Mutating a minibinder against bacterial phosphoglycerate kinase

The target was bacterial phosphoglycerate kinase, taken as this sequence: MGLDMYAHSIKADLVTDLSEVDAKVFNGKGGTKDGAEPDEFFVWRKHPNLHGWMEQLYKEKGGQNPDFNLNSLHLNRKDMEALKVDIEMNRLPETEGFFFGESDGSEREDDLKFVNQALSLIEQGHRIYYYAWW

The starting binder was: VVSPDELTPEERAEFERTVRSLQRFLREQRELMRGASGRQLRFLRRQYRRVSRRYERLKPYLNSSDAEVRTLARALIRELRYDEQ

Every structure and binding outcome here was predicted, and none was backed by experiment.

The first mutant changed the binder's Val69 to Thr and Glu84 to Asp, both in helix 3. Neither had known contacts, because the starting binder could not be placed reliably on the target. Computationally, the mutant bound comparably. It could not be placed either, so the starting binder remained the template, meaning the best design so far.

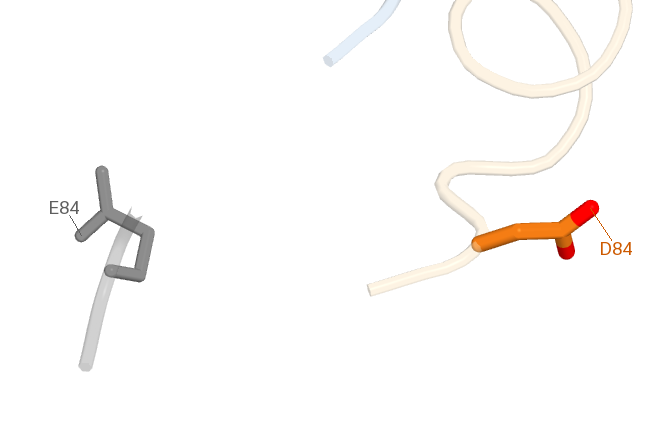
Glu84 to Asp, with the old binder overlaid on the new pose, the old side chain gray and the new orange; target residues, blue elsewhere, are too distant to appear. Here and below, any dashes link polar atoms that lie close in one sampled model; the text follows the consensus of the predictions, so the two can differ.

Next came Glu11 to Val and Leu32 to Tyr in helix 1, again with no known contacts. Together they increased the predicted affinity, and this mutant became the template. The binder now had a defined position, with Val11 against the target's Phe98 and Tyr32 against the target's Lys29. Valine plausibly suited an aromatic neighbour better than charged glutamate did, though neither mutation was tested alone.

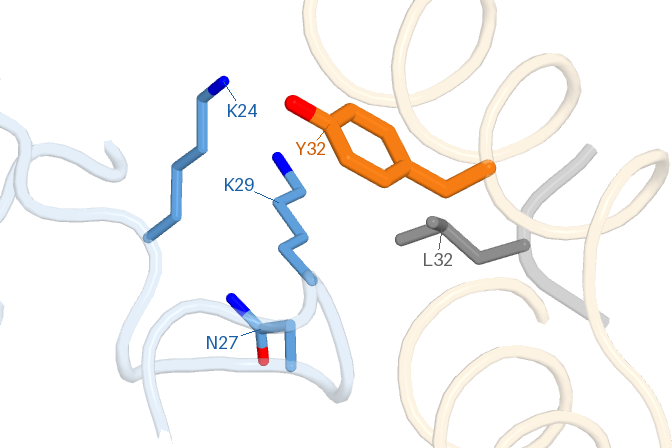
Leu32 to Tyr, with target Lys24, Asn27 and Lys29.

In helix 2, Arg54 to Trp was paired with Arg57 to Tyr. Both arginines had touched target Met1. Arg54 had also met the target's Trp133 and Trp134, hydrogen-bonded to its Gly2 backbone and formed a salt bridge with its Asp4. Carrying both mutations, the binder was predicted to bind far worse than the template. No reliable pose remained, perhaps because aromatic rings lacked arginine's flexible reach and charge.

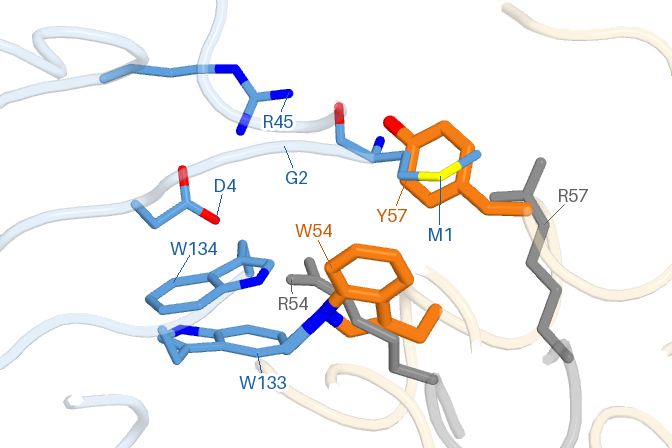
Arg54 to Trp and Arg57 to Tyr, with target Met1, Asp4, Trp133 and Trp134.

Arg54 to His then altered just the arginine that reached target Asp4. The calculations suggested poorer binding, and the placement became uncertain. This showed that Arg54 itself mattered, and a shorter, mostly neutral histidine probably could not span the same partners.

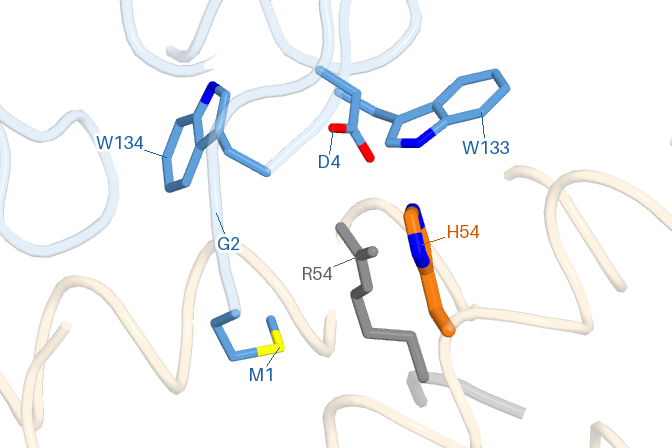
Arg54 to His, with target Met1, Gly2, Asp4 and Trp133.

Asp83 to Tyr replaced a helix 3 residue that formed salt bridges with the target's Arg45 and Lys46. The prediction classed it as affinity-lowering. The pose was no longer dependable, presumably because tyrosine offered that positive patch no opposite charge.

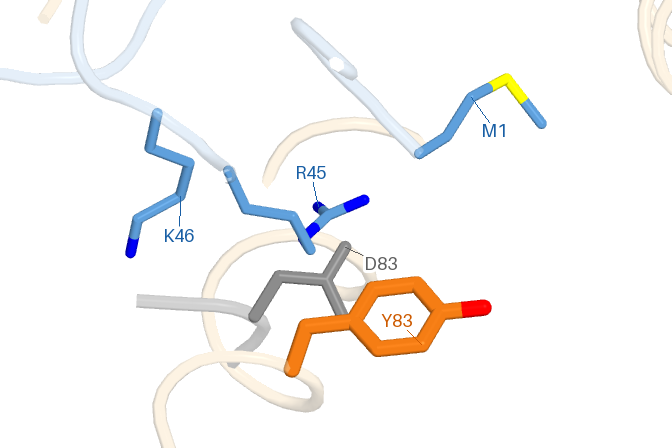
Asp83 to Tyr, with target Met1, Arg45 and Lys46.

Another mutant combined Asp83 to Asn, at those same salt bridges, with Phe15 to Asn, where helix 1 rested on target Phe98 and Phe99. Predicted affinity went sharply down. No clear interface emerged. Losing both a charge and an aromatic contact was the likely cause, though their shares could not be separated.

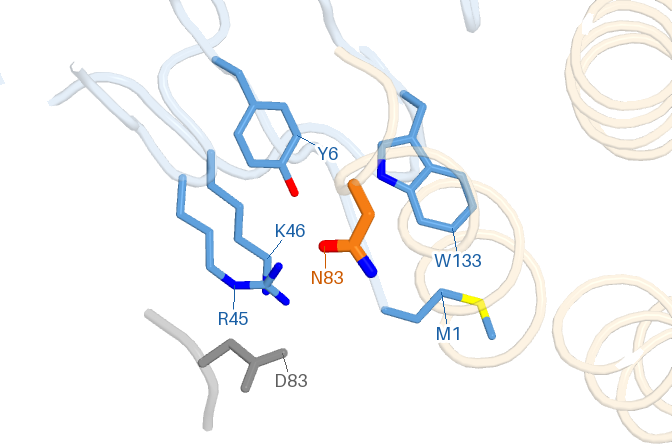
Asp83 to Asn, overlaid on the template's pose, with target Arg45 and Lys46.

Val1 to Phe and Glu84 to Met altered the binder's two ends. Both old residues had grazed the target's Glu102, and Glu84 also its Lys46 and Gly101. In the model, this mutant bound much less favorably than the template. It had no settled position, a loss those faint contacts did not explain.

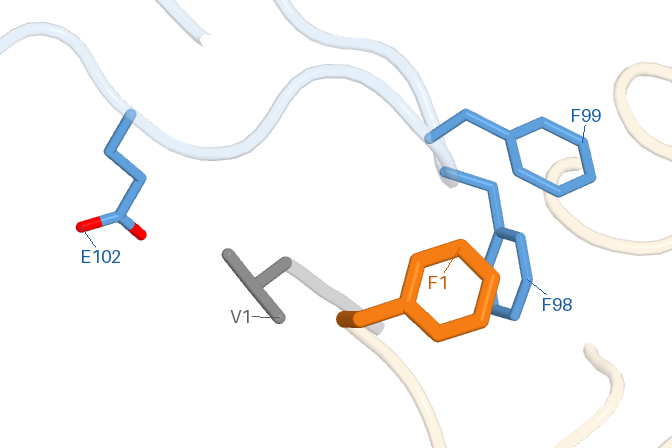
Val1 to Phe, overlaid on the template's pose, with target Phe98, Phe99 and Glu102.

Then came Arg17 to Glu, where helix 1 brushed target Asp67, and Leu76 to Lys, where helix 3 leaned on target Met1. The pair greatly decreased the predicted affinity. The binding geometry became unclear. An acid beside an acid, or a charge against a greasy methionine, could each have been responsible.

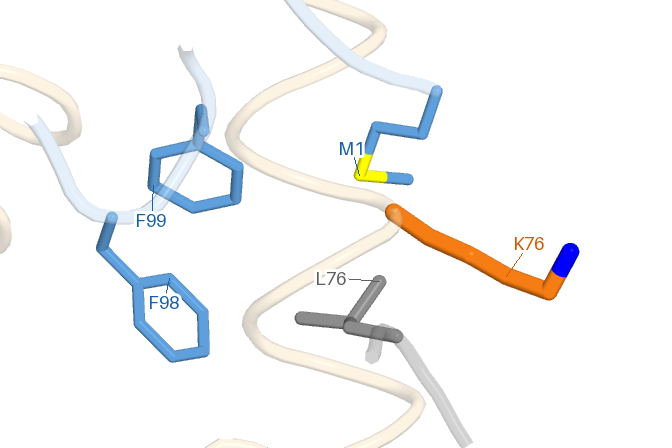
Leu76 to Lys, overlaid on the template's pose, with target Met1, Phe98 and Phe99.

Thr18 to Tyr changed a helix 1 residue that nestled against target Phe99 and Trp134, hydrogen-bonding to the latter. With tyrosine there, the binder was expected to bind far worse. It could not be positioned with confidence, probably because the large ring did not fit where threonine had.

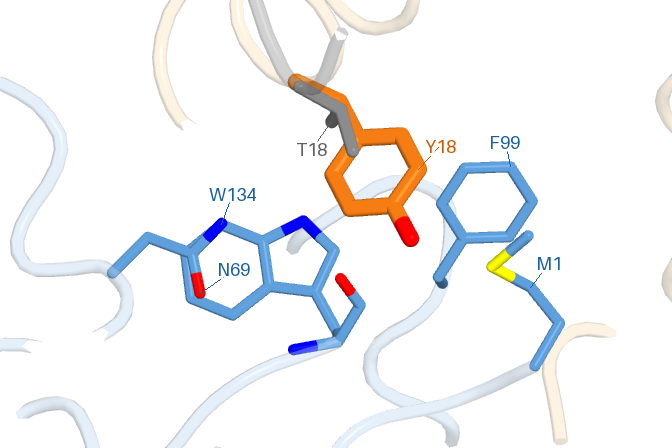
Thr18 to Tyr, with target Asn69, Phe99 and Trp134.

Gln47 to Glu changed a helix 2 residue lying against target Asn27. The calculations suggested better binding, and this became the template. Glu47 only skimmed target Asn27 and Leu70. Elsewhere, the binder's Leu44 gained contact with target Lys29, while its Arg54 lost the bonds to target Gly2 and Asp4. These mixed changes gave no clear reason for the gain.

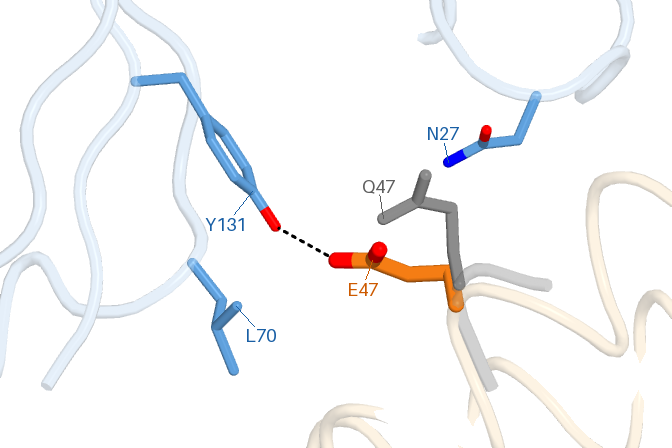
Gln47 to Glu, with target Asn27, Leu70 and Tyr131.

Back in helix 1 came Phe15 to His and Leu22 to Pro. Phe15 had met target Phe98 and Phe99, while Leu22 had lightly touched target Asn69, Leu70, Trp133 and Trp134. The mutant was predicted to be strongly affinity-lowering. No trustworthy pose survived. Proline may have disrupted the helix, and histidine may have weakened the hydrophobic contact.

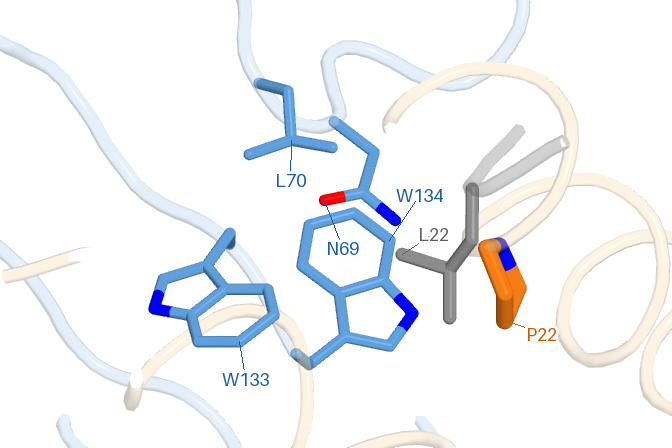
Leu22 to Pro, overlaid on the template's pose, with target Asn69, Leu70, Trp133 and Trp134.

Further along that helix, Phe25 to Met and Gln29 to Met replaced a ring against target Leu70 and a hydrogen-bonding partner of target Lys29. Computed affinity fell steeply. The interface could no longer be defined, possibly because methionine supplied neither a flat ring nor an amide.

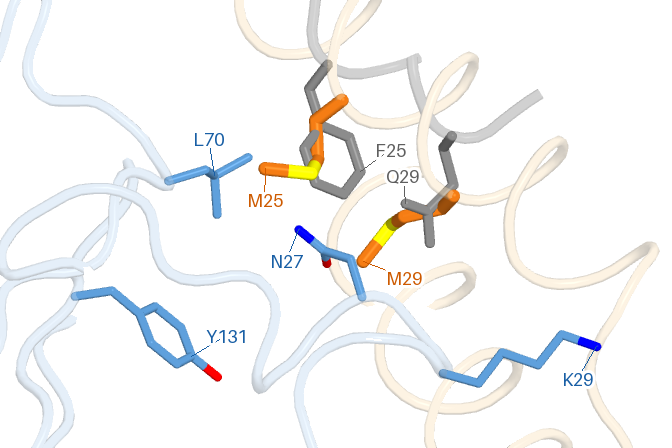
Phe25 to Met and Gln29 to Met, with target Lys29 and Leu70.

Arg54 to Tyr came with Glu79 to Met. In this template Arg54 lay against target Met1 and Trp133, and Glu79, in helix 3, just reached that methionine. Computationally, the mutant bound far less favorably. Its placement was unreliable, consistent with rings being poor substitutes for Arg54, although the second mutation may have contributed.

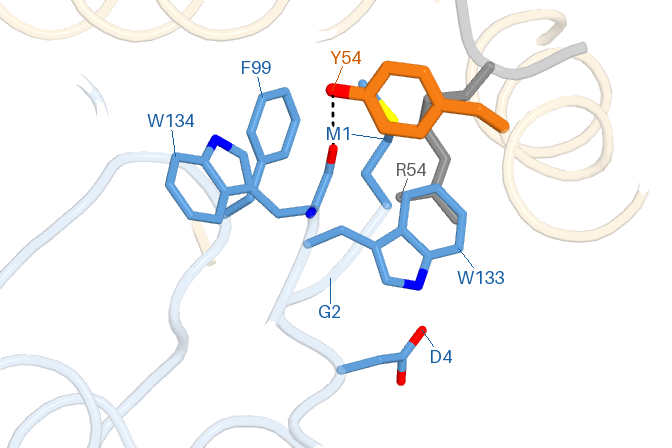
Arg54 to Tyr, with target Met1, Asp4 and Trp133.

Arg17 to Phe and Leu22 to Glu followed. Arg17 had rested on target Asp67, and Leu22 had sat loosely by target Asn69, Leu70, Trp133 and Trp134. The changes markedly decreased the modelled affinity. No contacts could be assigned. Removing a positive charge beside an acid, or adding a negative one near hydrophobic residues, might have been costly.

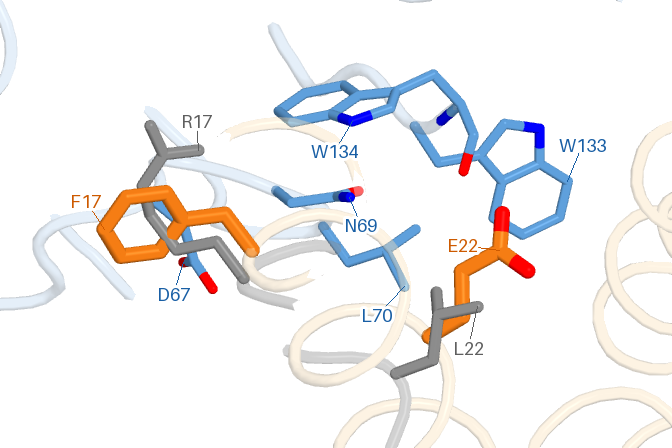
Arg17 to Phe and Leu22 to Glu, with target Asp67, Leu70 and Trp133.

Tyr32 to His and Arg50 to Gly altered, respectively, a contact with target Lys24 and Lys29 and one with target Trp133. Carrying these, the binder was predicted to bind much worse. It found no convincing pose. Glycine may have both removed packing and loosened helix 2, though the histidine's part was unknown.

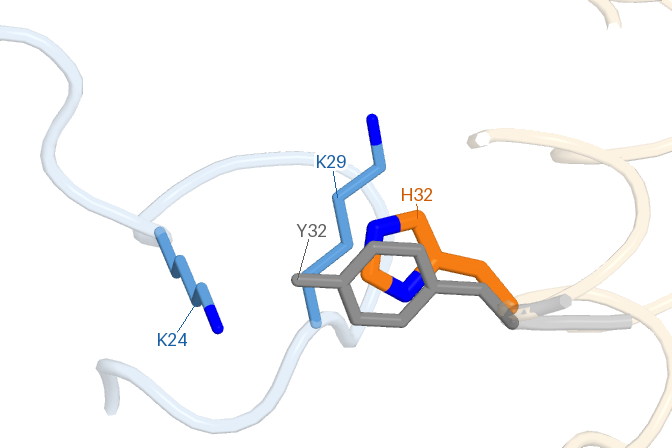
Tyr32 to His, with target Lys24 and Lys29.

Glu47 to Asn revisited the residue that skimmed target Asn27 and Leu70. The calculations pointed to far poorer binding, with no secure placement. Those light contacts explained little, but since both glutamine and glutamate had supported a pose, asparagine may have been too short.

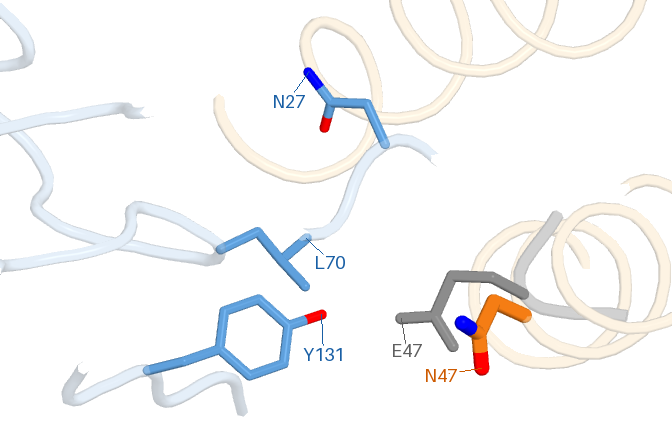
Glu47 to Asn, with target Asn27, Leu70 and Tyr131.

Leu22 to His was combined with Tyr32 to Gly. The leucine had made only glancing contacts around target Leu70, while the tyrosine had lain against target Lys24 and Lys29. The prediction marked this mutant as affinity-enhancing, and it became the template. The pose shifted, with His22 settling against target Leu70 and Gly32 grazing target Gly28 and Lys29. The binder's Thr18 traded its earlier hydrogen bond to target Trp134 for bonds to that residue's backbone and to target Asn69. Binder Arg24 gained a bond to the same asparagine's backbone, while binder Ser21 lost its bond to that asparagine and its contact with target Asp67. The gain may have come from this reseating as a whole.

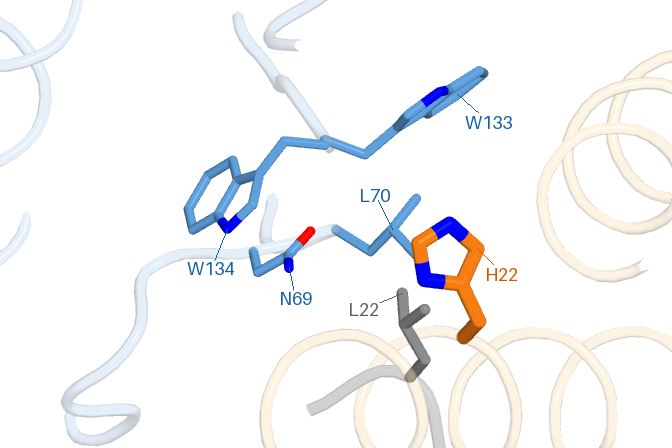
Leu22 to His, with target Asn69, Leu70, Trp133 and Trp134.

Val19 to Ala in helix 1 and Tyr82 to Arg in helix 3 changed residues with no lasting target contact. Predicted affinity went up, and both mutations were kept. Neither new residue engaged the target consistently, but the binder's Glu14 gained contact with target Phe98, and its Leu80 with target Met1 and Phe98. The effect was probably indirect, perhaps through how the helices sat together.

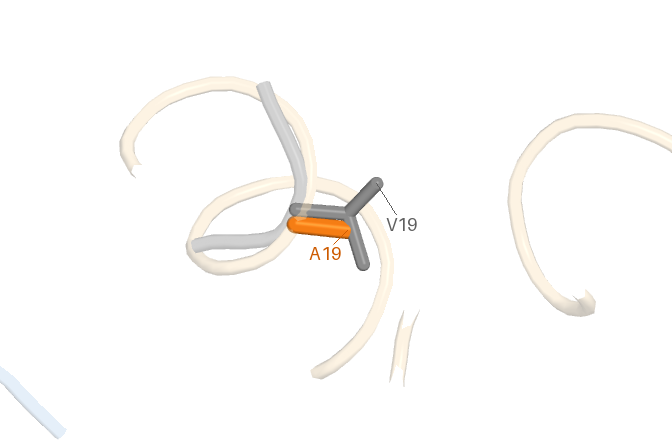
Val19 to Ala, with no target residue near enough to be drawn.

That mutant was the best overall, with a confidently modelled interface and far better predicted binding than the start. It carried Val11, Ala19, His22, Gly32, Glu47 and Arg82, and its sequence was: VVSPDELTPEVRAEFERTARSHQRFLREQREGMRGASGRQLRFLRREYRRVSRRYERLKPYLNSSDAEVRTLARALIRELRRDEQ

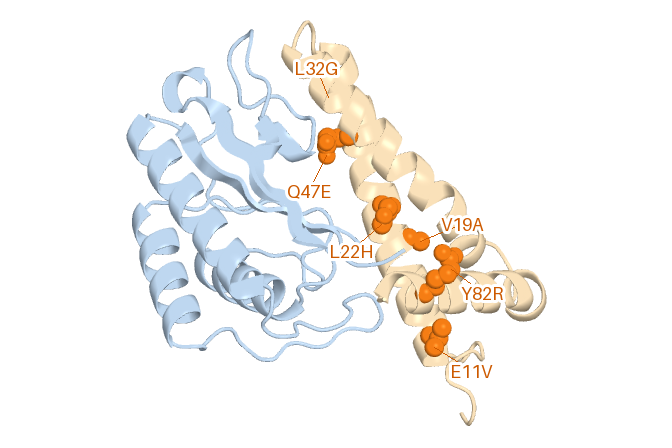
The final complex, with the target pale blue, the binder pale orange and side chains that differ from the start as orange spheres.

So what did this target want? The predictions favored hydrophobic side chains at binder positions 11, 15 and 80 around target Phe98 and Phe99, leucines at 58, 76 and 80 around target Met1, and rings at 22 and 25 against target Leu70. They favored a small hydrogen-bonding residue at binder position 18, and glutamate at 47, which in the final model bonded to target Tyr131.

They also favored matched charges, with the binder's Arg42, Arg50, Arg54 and Asp83 paired to the target's Glu37, Glu40, Asp4 and Arg45, respectively, though only the last two binder positions were mutated singly. Single mutations argued against bulk at 18, a shorter side chain at 47, and a ring replacing the charge at 54 or 83. Less directly, paired mutations argued against proline within helix 1 and new charges facing the target's hydrophobic residues.